Target, a DUF433 domain-containing protein from a Poribacteria bacterium: MNLRDYFDFIDNENIRIHGHRVYVDNVLSNYLWGEGPDELQQRYPQISMEKIYATILYYLANKTEVDAYMARVEKGREERYQEWLQSVASNPEYIERRERLLKAREKWIIEGKASSSGAGEPDAATVST

Starting minibinder, 86 residues: MSEEEKDEAALKLAEKIEEAYKNLKDYDIEISKGGKTERLPASEFEIYIQKNAPGLTDPLDIVLFYSHEGYDLNVVLTEAAAAALQ

This is the structural model for those sequences.
């Protein structure tokens, strides 16, 4: 089996691990942050250790090419984030609903802190009522 | 439904998504619209969001966006995780 057979080269931002909806950049970003093969397989349990090692080997054998790919992926993510800021996140109705939800979550966290006095107890019925 | 009940439901769903993100191997995400349901591992859902909707970093934003677009989200245990609870 050729090393390239482990991947689907869809386009310049999308190199997918063959048979999965997981991309080379997803695995490698975690690898570069310090995760080893065992941690990576725990993160993606559907992906074989063979495919994880193939992804790492692909990077190590093609550092310049893969670094460029990772940079293109990050640039594309940033562009889509800026589009989201300009359209959805700047909509007044979205902002108002989001603020309401954030305040409700903050209240819920405060109430959860008050109920955490029973931490370690097997029964949480008093928390749910 | 009252707005308080909708807010509570949204917060509970966001909490489930946050839990799924902390324990990716234990959860699947179900996405429903128009009577059709798709189910995928939480790890693949996280990847889809990161690539296609990176502004949705907070689970509350994921819930709000999918609700606004007419989708229902559900967080379920994987078969393996469900079996481990028996």
């Amino acid at each position: 089996m050729n090393l390239r057979d482990y991947f689907d080269f869809i386009d310049n931002e999308n190199i997918r691990i063959h048979g999965h909806r997981v991309y080379v950049d997803n695995v490698l970003s975690n690898y570069l942050w310090g995760e080893g093969p065992d941690e990576l397989q725990q993160r993606y349990p559907q992906i074989s250790m063979e495919k994880i090692y193939a992804t790492i080997l692909y990077y190590l054998a093609n550092k310049t090419e893969v670094d460029a790919y990772m940079a293109r992926v990050e640039k594309g993510r940033e562009e889509r984030y800026q589009e989201w800021l300009q359209s959805v996140a700047s909509n007044p109705e979205y902002i108002e609903r989001r603020e309401r939800l954030l305040k409700a979550r903050e209240k819920w966290i405060i109430e959860g802190k008050a109920s955490s006095s029973g931490a370690g107890e097997p029964d949480a019925a008093t928390v749910s009522t | 439904m009252s707005e308080e009940e909708k807010d509570e439901a949204a917060l509970k769903l966001a909490e489930k998504i946050e839990e799924a993100y902390k324990n990716l191997k234990d959860y699947d995400i179900e996405i429903s619209k128009g009577g059709k349901t798709e189910r995928l591992p939480a790890s693949e859902f996280e990847i889809y969001i990161q690539k296609n909707a990176p502004g949705l970093t907070d689970p509350l934003d994921i819930v709000l966006f999918y609700s606004h677009e007419g989708y229902d989200l559900n967080v379920v245990l994987t078969e393996a995780a469900a079996a481990a609870l028996q």

The site was largely helical and rich in arginines and aromatics. Binder helix 1 lay along target R100 to W108, helix 2 met the target's R21 to N26 stretch along with Y44 and Q46, the following loop reached target Y81 and W84, and helix 3 rested on target Y94 to L102. Every structure and outcome here came from computation, with no assay behind it.

Each candidate was made by editing the binder's best design so far, called the baseline.

## Candidate 1: I47T

I47T left predicted binding about the same. In binder helix 2, I47 had packed against target V22, Y23, N26 and Y44, while the more polar threonine kept only N26. Those hydrophobic contacts were apparently dispensable here, and the starting design remained the baseline.

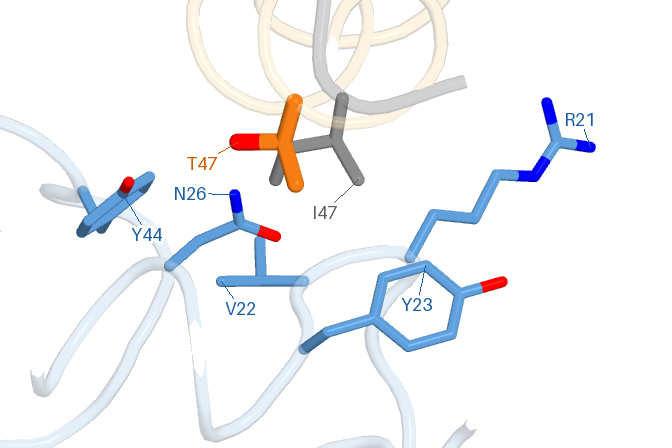
I47T near target V22, Y23, N26 and Y44, with the old side chain gray, the new one orange and target residues blue. Dashes in these pictures mark polar contacts in a single prediction; the text goes by what most predictions agree on, which may be fewer bonds.

## Candidate 2: K51R+D58E

K51R+D58E was far less likely to bind, by the model. K51 in helix 2 had formed a salt bridge with target D25, packed on Y23 and hydrogen-bonded to the E13 backbone. The binder's loop residue D58 had paired with target R105. Both edits preserved charge, yet the model could no longer place the binder reliably, leaving no new contacts to explain why.

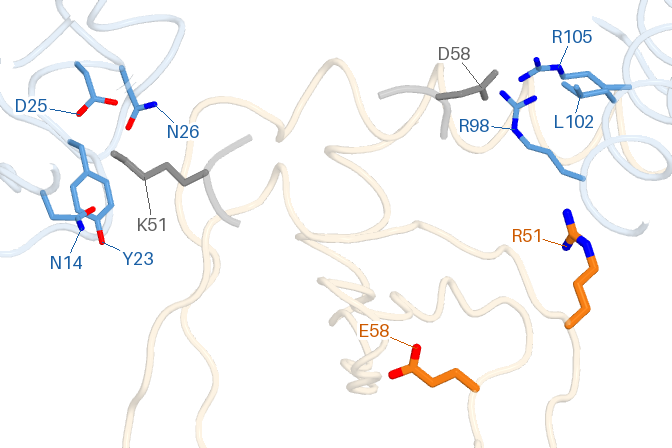
K51R+D58E laid onto the baseline pose, near target Y23, D25 and R105.

## Candidate 3: L24F+E44W

With L24F+E44W, predicted affinity decreased sharply. The binder's loop residue L24 had no consistent contact, but its E44 in helix 2 had packed on target R21 and V22 and hydrogen-bonded to Q46. A bulky, uncharged tryptophan may have fitted that polar spot poorly, though no dependable pose emerged and L24F could also have contributed.

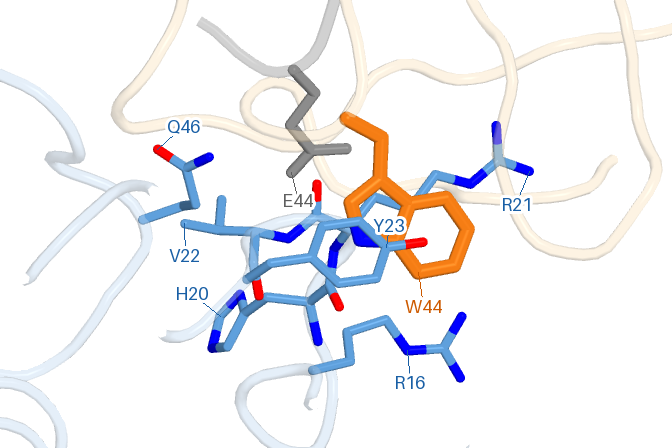
E44W superimposed on the baseline pose, beside target R21, V22 and Q46.

## Candidate 4: E15F+K25L+I47L+L60Y

E15F+K25L+I47L+L60Y underperformed badly in silico. Binder E15 had touched target W108, binder K25 had grazed target P45, and I47 had sat by target V22 and Y23. L60 in helix 3 had packed on target L101 and L102, where tyrosine might have been too large. The binding mode became uncertain, and no single edit could be blamed.

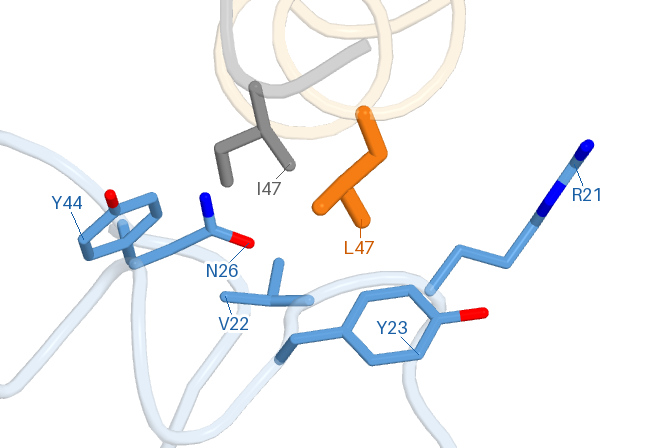
I47L among target V22, Y23, N26 and Y44.

## Candidate 5: E8K+D58E

E8K+D58E made predicted binding much stronger and became the baseline. The edited residues' contacts did not explain it: position 8 in helix 1 had no steady partner before or after, and E58 lost the salt bridge to target R105.

The pose shifted, however. Binder L24 reached target R43, and backbone hydrogen bonds joined binder Q50 to target R80 and binder P54 to target Y81, while the bonds to target Q46 disappeared. The gain may have come from this reseating.

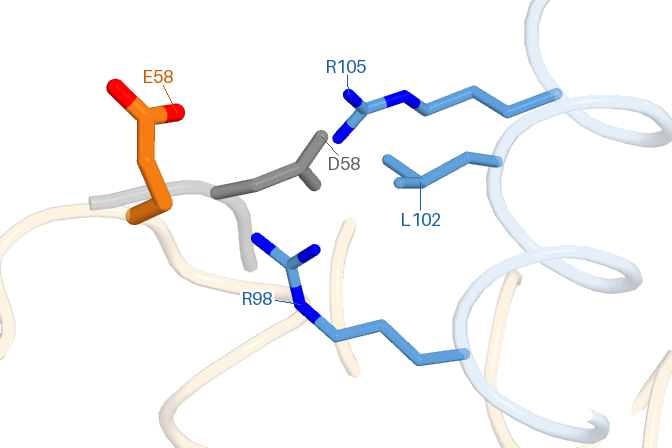
D58E near target R98, L102 and R105.

## Candidate 6: L24P+K51R

Predicted affinity decreased with L24P+K51R. R51 kept lysine's contacts with target E13, N14, Y23 and D25 and added hydrogen bonds to Y69 and R80. But binder P24 lost target R43, and the pose moved, breaking the backbone bonds just gained by binder Q50 and P54. Those losses may have outweighed arginine's extra bonds.

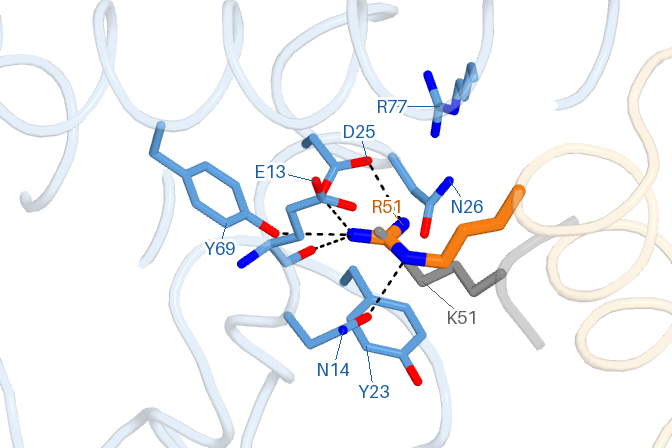
K51R with target E13, N14, Y23, D25 and Y69.

## Candidate 7: L56M

L56M alone left the binder far less likely to bind, by the model. L56, in the loop before helix 3, had packed against target Y81 and W84. The methionine variant had no trustworthy pose. Leucine's compact, branched shape plausibly suited these rings better than a longer, more flexible chain.

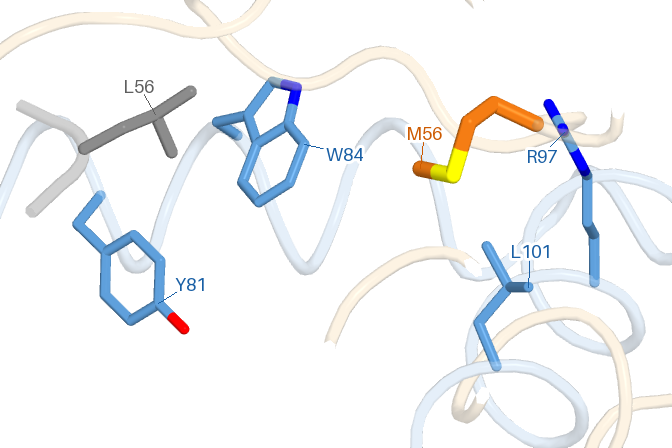
L56M overlaid on the baseline pose, next to target Y81 and W84.

## Candidate 8: K51R

K51R by itself made predicted binding much weaker. Lysine had engaged target E13, N14, Y23 and D25, and with arginine the model found no convincing placement. The larger guanidinium group may have been hard to accommodate here, although the milder loss alongside L24P suggested that the rest of the binder mattered.

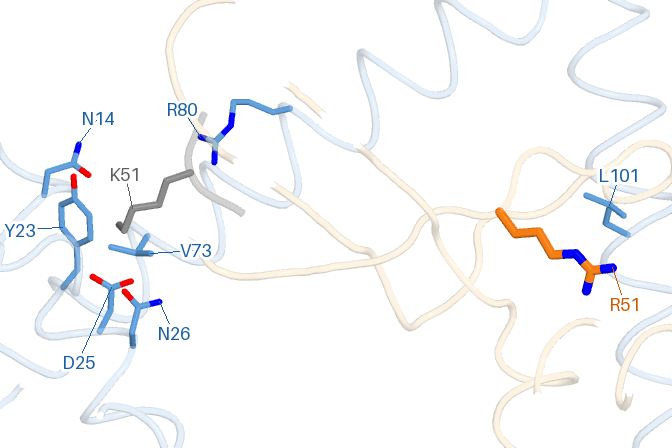
K51R mapped onto the baseline pose, near target N14, Y23 and D25.

## Candidate 9: E15L+D61W

E15L+D61W underperformed by a wide margin in silico. Binder E15 had only brushed target W108, whereas D61 in helix 3 had packed on target W84 and formed a salt bridge with R98. Replacing that acid with a bulky ring seemed the likelier cause, but the edits were not separated and the pose was unresolved.

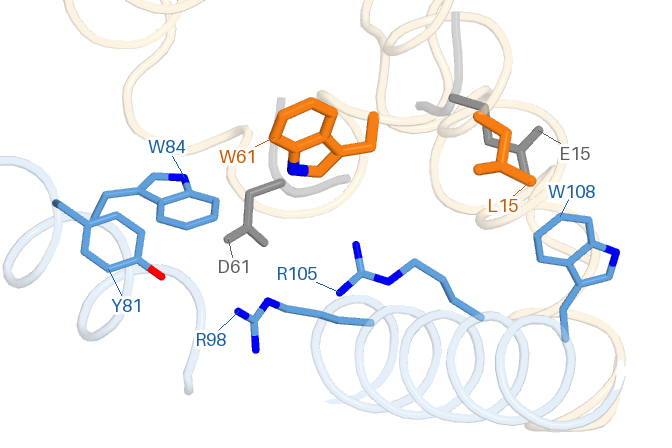
E15L+D61W laid onto the baseline pose, with target W84, R98 and W108.

## Candidate 10: K6M+L11G

K6M+L11G brought a large decrease in predicted affinity. Binder position 6 only skimmed target R97 either way. L11 had packed on target L101 and R105, while G11 made just a glancing contact with W108. Glycine removed a hydrophobic side chain and may also have loosened helix 1, making L11G the main suspect.

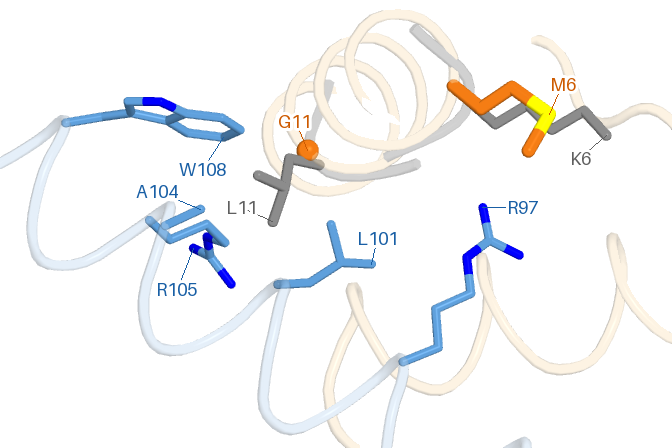
K6M+L11G facing target R97, L101, R105 and W108.

## Candidate 11: K6E+I47F+L64I+H68L

K6E+I47F+L64I+H68L performed about level with the baseline in silico and was not kept. Binder E6 lost its faint contact with target R97, and F47 traded target V22 for D25. In helix 3, I64 kept leucine's packing on target Y94, R97, R98 and L101, while L68 added target E93 to histidine's Y94 contact. The pose shifted too, so gains and losses may have cancelled.

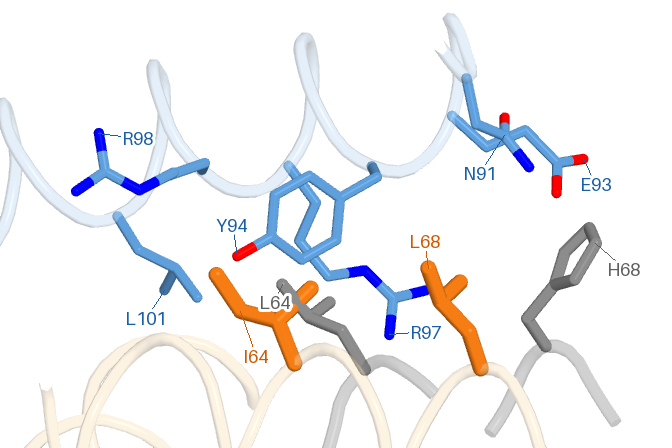
L64I+H68L against target E93, Y94, R97, R98 and L101.

## Candidate 12: L24P+I47V+K51R+A53H

L24P+I47V+K51R+A53H was more likely to bind, by the model, and became the baseline. Binder P24 packed on target P45 in place of R43. V47 kept isoleucine's partners and added target Y44. R51 retained lysine's network and gained a backbone hydrogen bond with target R80, while H53 lost alanine's slight contact with that residue. In the shifted pose, binder S43 and E44 regained hydrogen bonds to target Q46.

Since L24P+K51R had lost ground on the same baseline, I47V, A53H or both made the difference. Perhaps the smaller valine let helix 2 settle in a way that suited arginine.

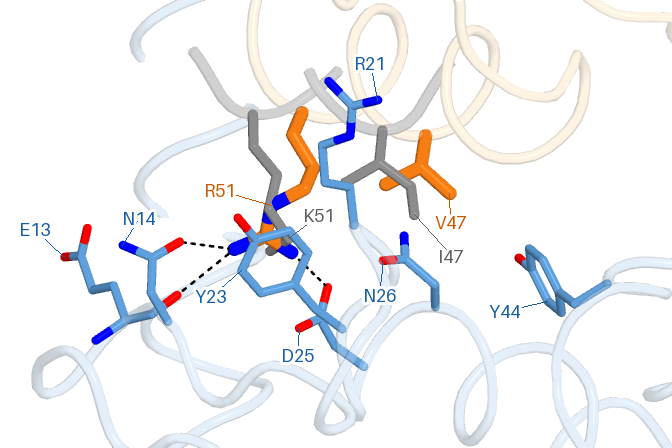
I47V+K51R among target E13, N14, Y23, D25, N26 and Y44.

## Candidate 13: H68L

H68L increased predicted affinity and was carried forward. In this baseline, H68 in helix 3 had no stable partner, whereas leucine packed on target E93 and Y94. A nonpolar side chain probably covered the tyrosine ring and the glutamate's carbon chain better. The same edit had appeared in candidate 11, where the other edits or the different baseline may have masked its value.

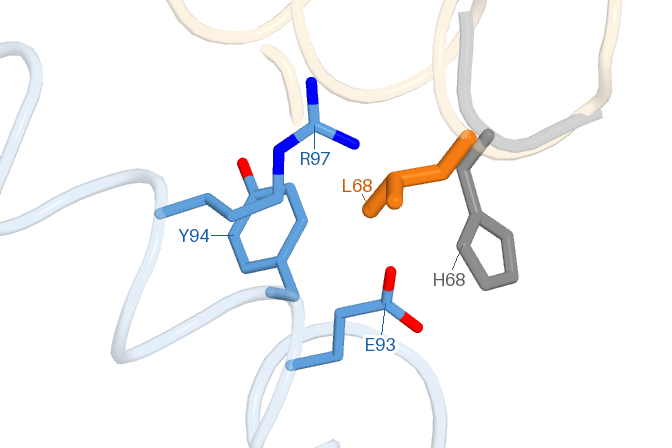
H68L beside target E93, Y94 and R97.

## Candidate 14: M1P+F65P

Predicted binding was weaker with M1P+F65P. Binder position 1 had no lasting contact in either form. F65 had packed on target V88, while P65 touched Y94 instead. Proline removed the aromatic ring and, lacking a backbone NH, may have disturbed helix 3.

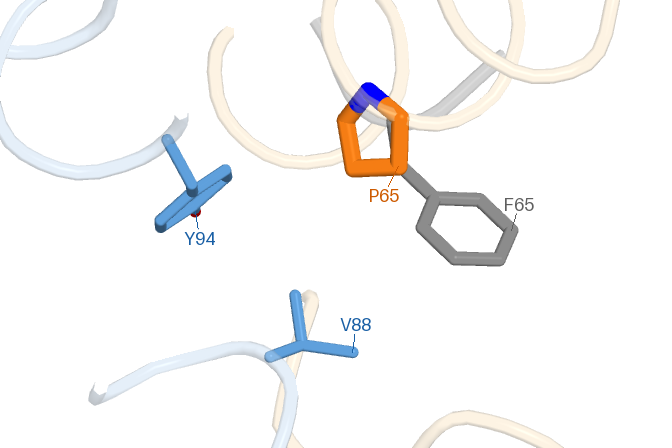
F65P with target V88 and Y94.

## Candidate 15: Q50M+L60M

Q50M+L60M left predicted affinity essentially unchanged, so the baseline stayed. Binder position 50 kept its backbone hydrogen bond with target R77. M60 preserved leucine's packing on target L101 and L102 and also reached R105. Methionine thus seemed acceptable here, unlike at binder position 56.

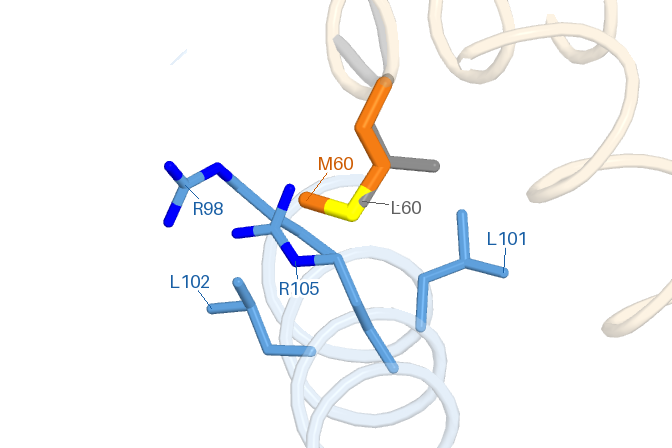
L60M near target L101, L102 and R105.

## Candidate 16: L11E+E15M+V47Y+Q50D

L11E+E15M+V47Y+Q50D heavily underperformed in silico. Binder E11 and D50 gained salt bridges to target R105 and R77 respectively, and position 15 still had no steady partner. However, E11 lost leucine's packing on target A104. Y47 hydrogen-bonded to target R43 and kept Y44, but left V22, Y23 and N26. The new polar bonds apparently could not make up for the disrupted packing.

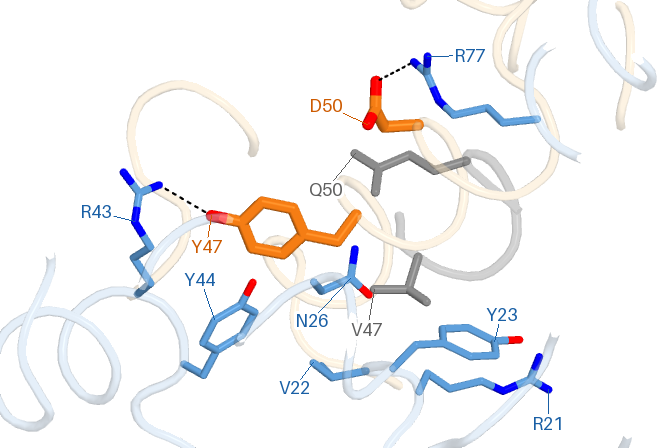
V47Y+Q50D around target V22, Y23, N26, R43, Y44 and R77.

## Candidate 17: K25M+E38L+V47A+R51H

K25M+E38L+V47A+R51H was less likely to bind, by the model. Binder M25 still packed on target P45, but L38 in strand 2 gave up the salt bridge to target R21. A47 lost target Y23 and Y44. H51 kept much of arginine's network and touched target V73, yet had a hydrogen bond to D25 in place of the salt bridge. Lost charge pairing and thinner packing could both have contributed.

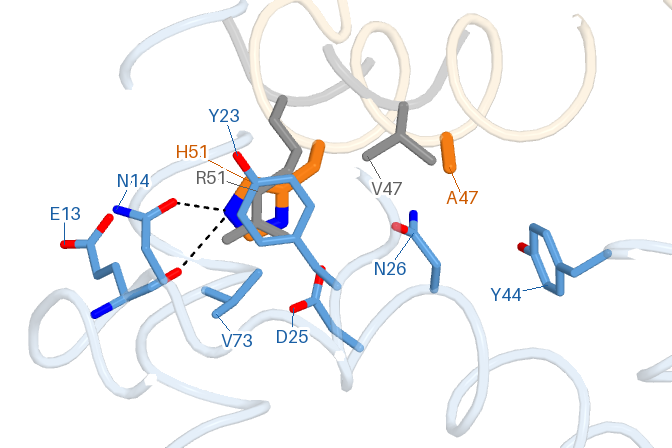
V47A+R51H with target E13, N14, Y23, D25, N26 and Y44.

## What the target wants

The best design was candidate 13, carrying E8K+L24P+I47V+K51R+A53H+D58E+H68L. Its predicted binding was much stronger than the starting design's, and its interface was confidently modelled.

Final sequence: MSEEEKDKAALKLAEKIEEAYKNPKDYDIEISKGGKTERLPASEFEVYIQRNHPGLTEPLDIVLFYSLEGYDLNVVLTEAAAAALQ

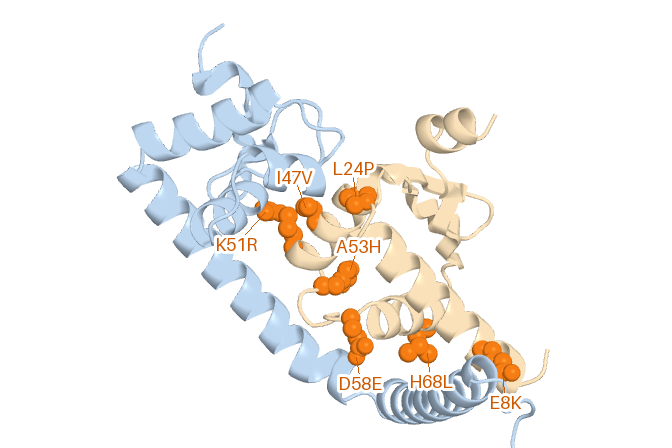
The final complex, with the target pale blue, the binder pale orange and side chains that differ from the start as orange spheres.

The predictions favored aliphatic side chains against the target's helices: binder L11 on target A104 and R105, L60 on L101 and L102, and L64 and L68 around Y94. Single edits gave the clearest support to leucine at binder positions 56 and 68. Binder F65 added aromatic cover for target V88.

Around this packing, the favored design paired acids with target arginines: binder E3 and D7 with R100, E38 with R21, E58 with R105 and D61 with R98. In helix 2, binder S43 and E44 hydrogen-bonded to target Q46, and a positive side chain at 51 met target D25. Arginine there was favored only in combination with other edits. Binder position 47 was fairly tolerant, with valine on target V22, Y23, N26 and Y44 in the best design.

The predictions argued against methionine at binder position 56. With less certainty, since these edits came in groups, they also disfavored glycine or glutamate at 11, tryptophan at 44 or 61, tyrosine at 47 or 60, and proline inside helix 3.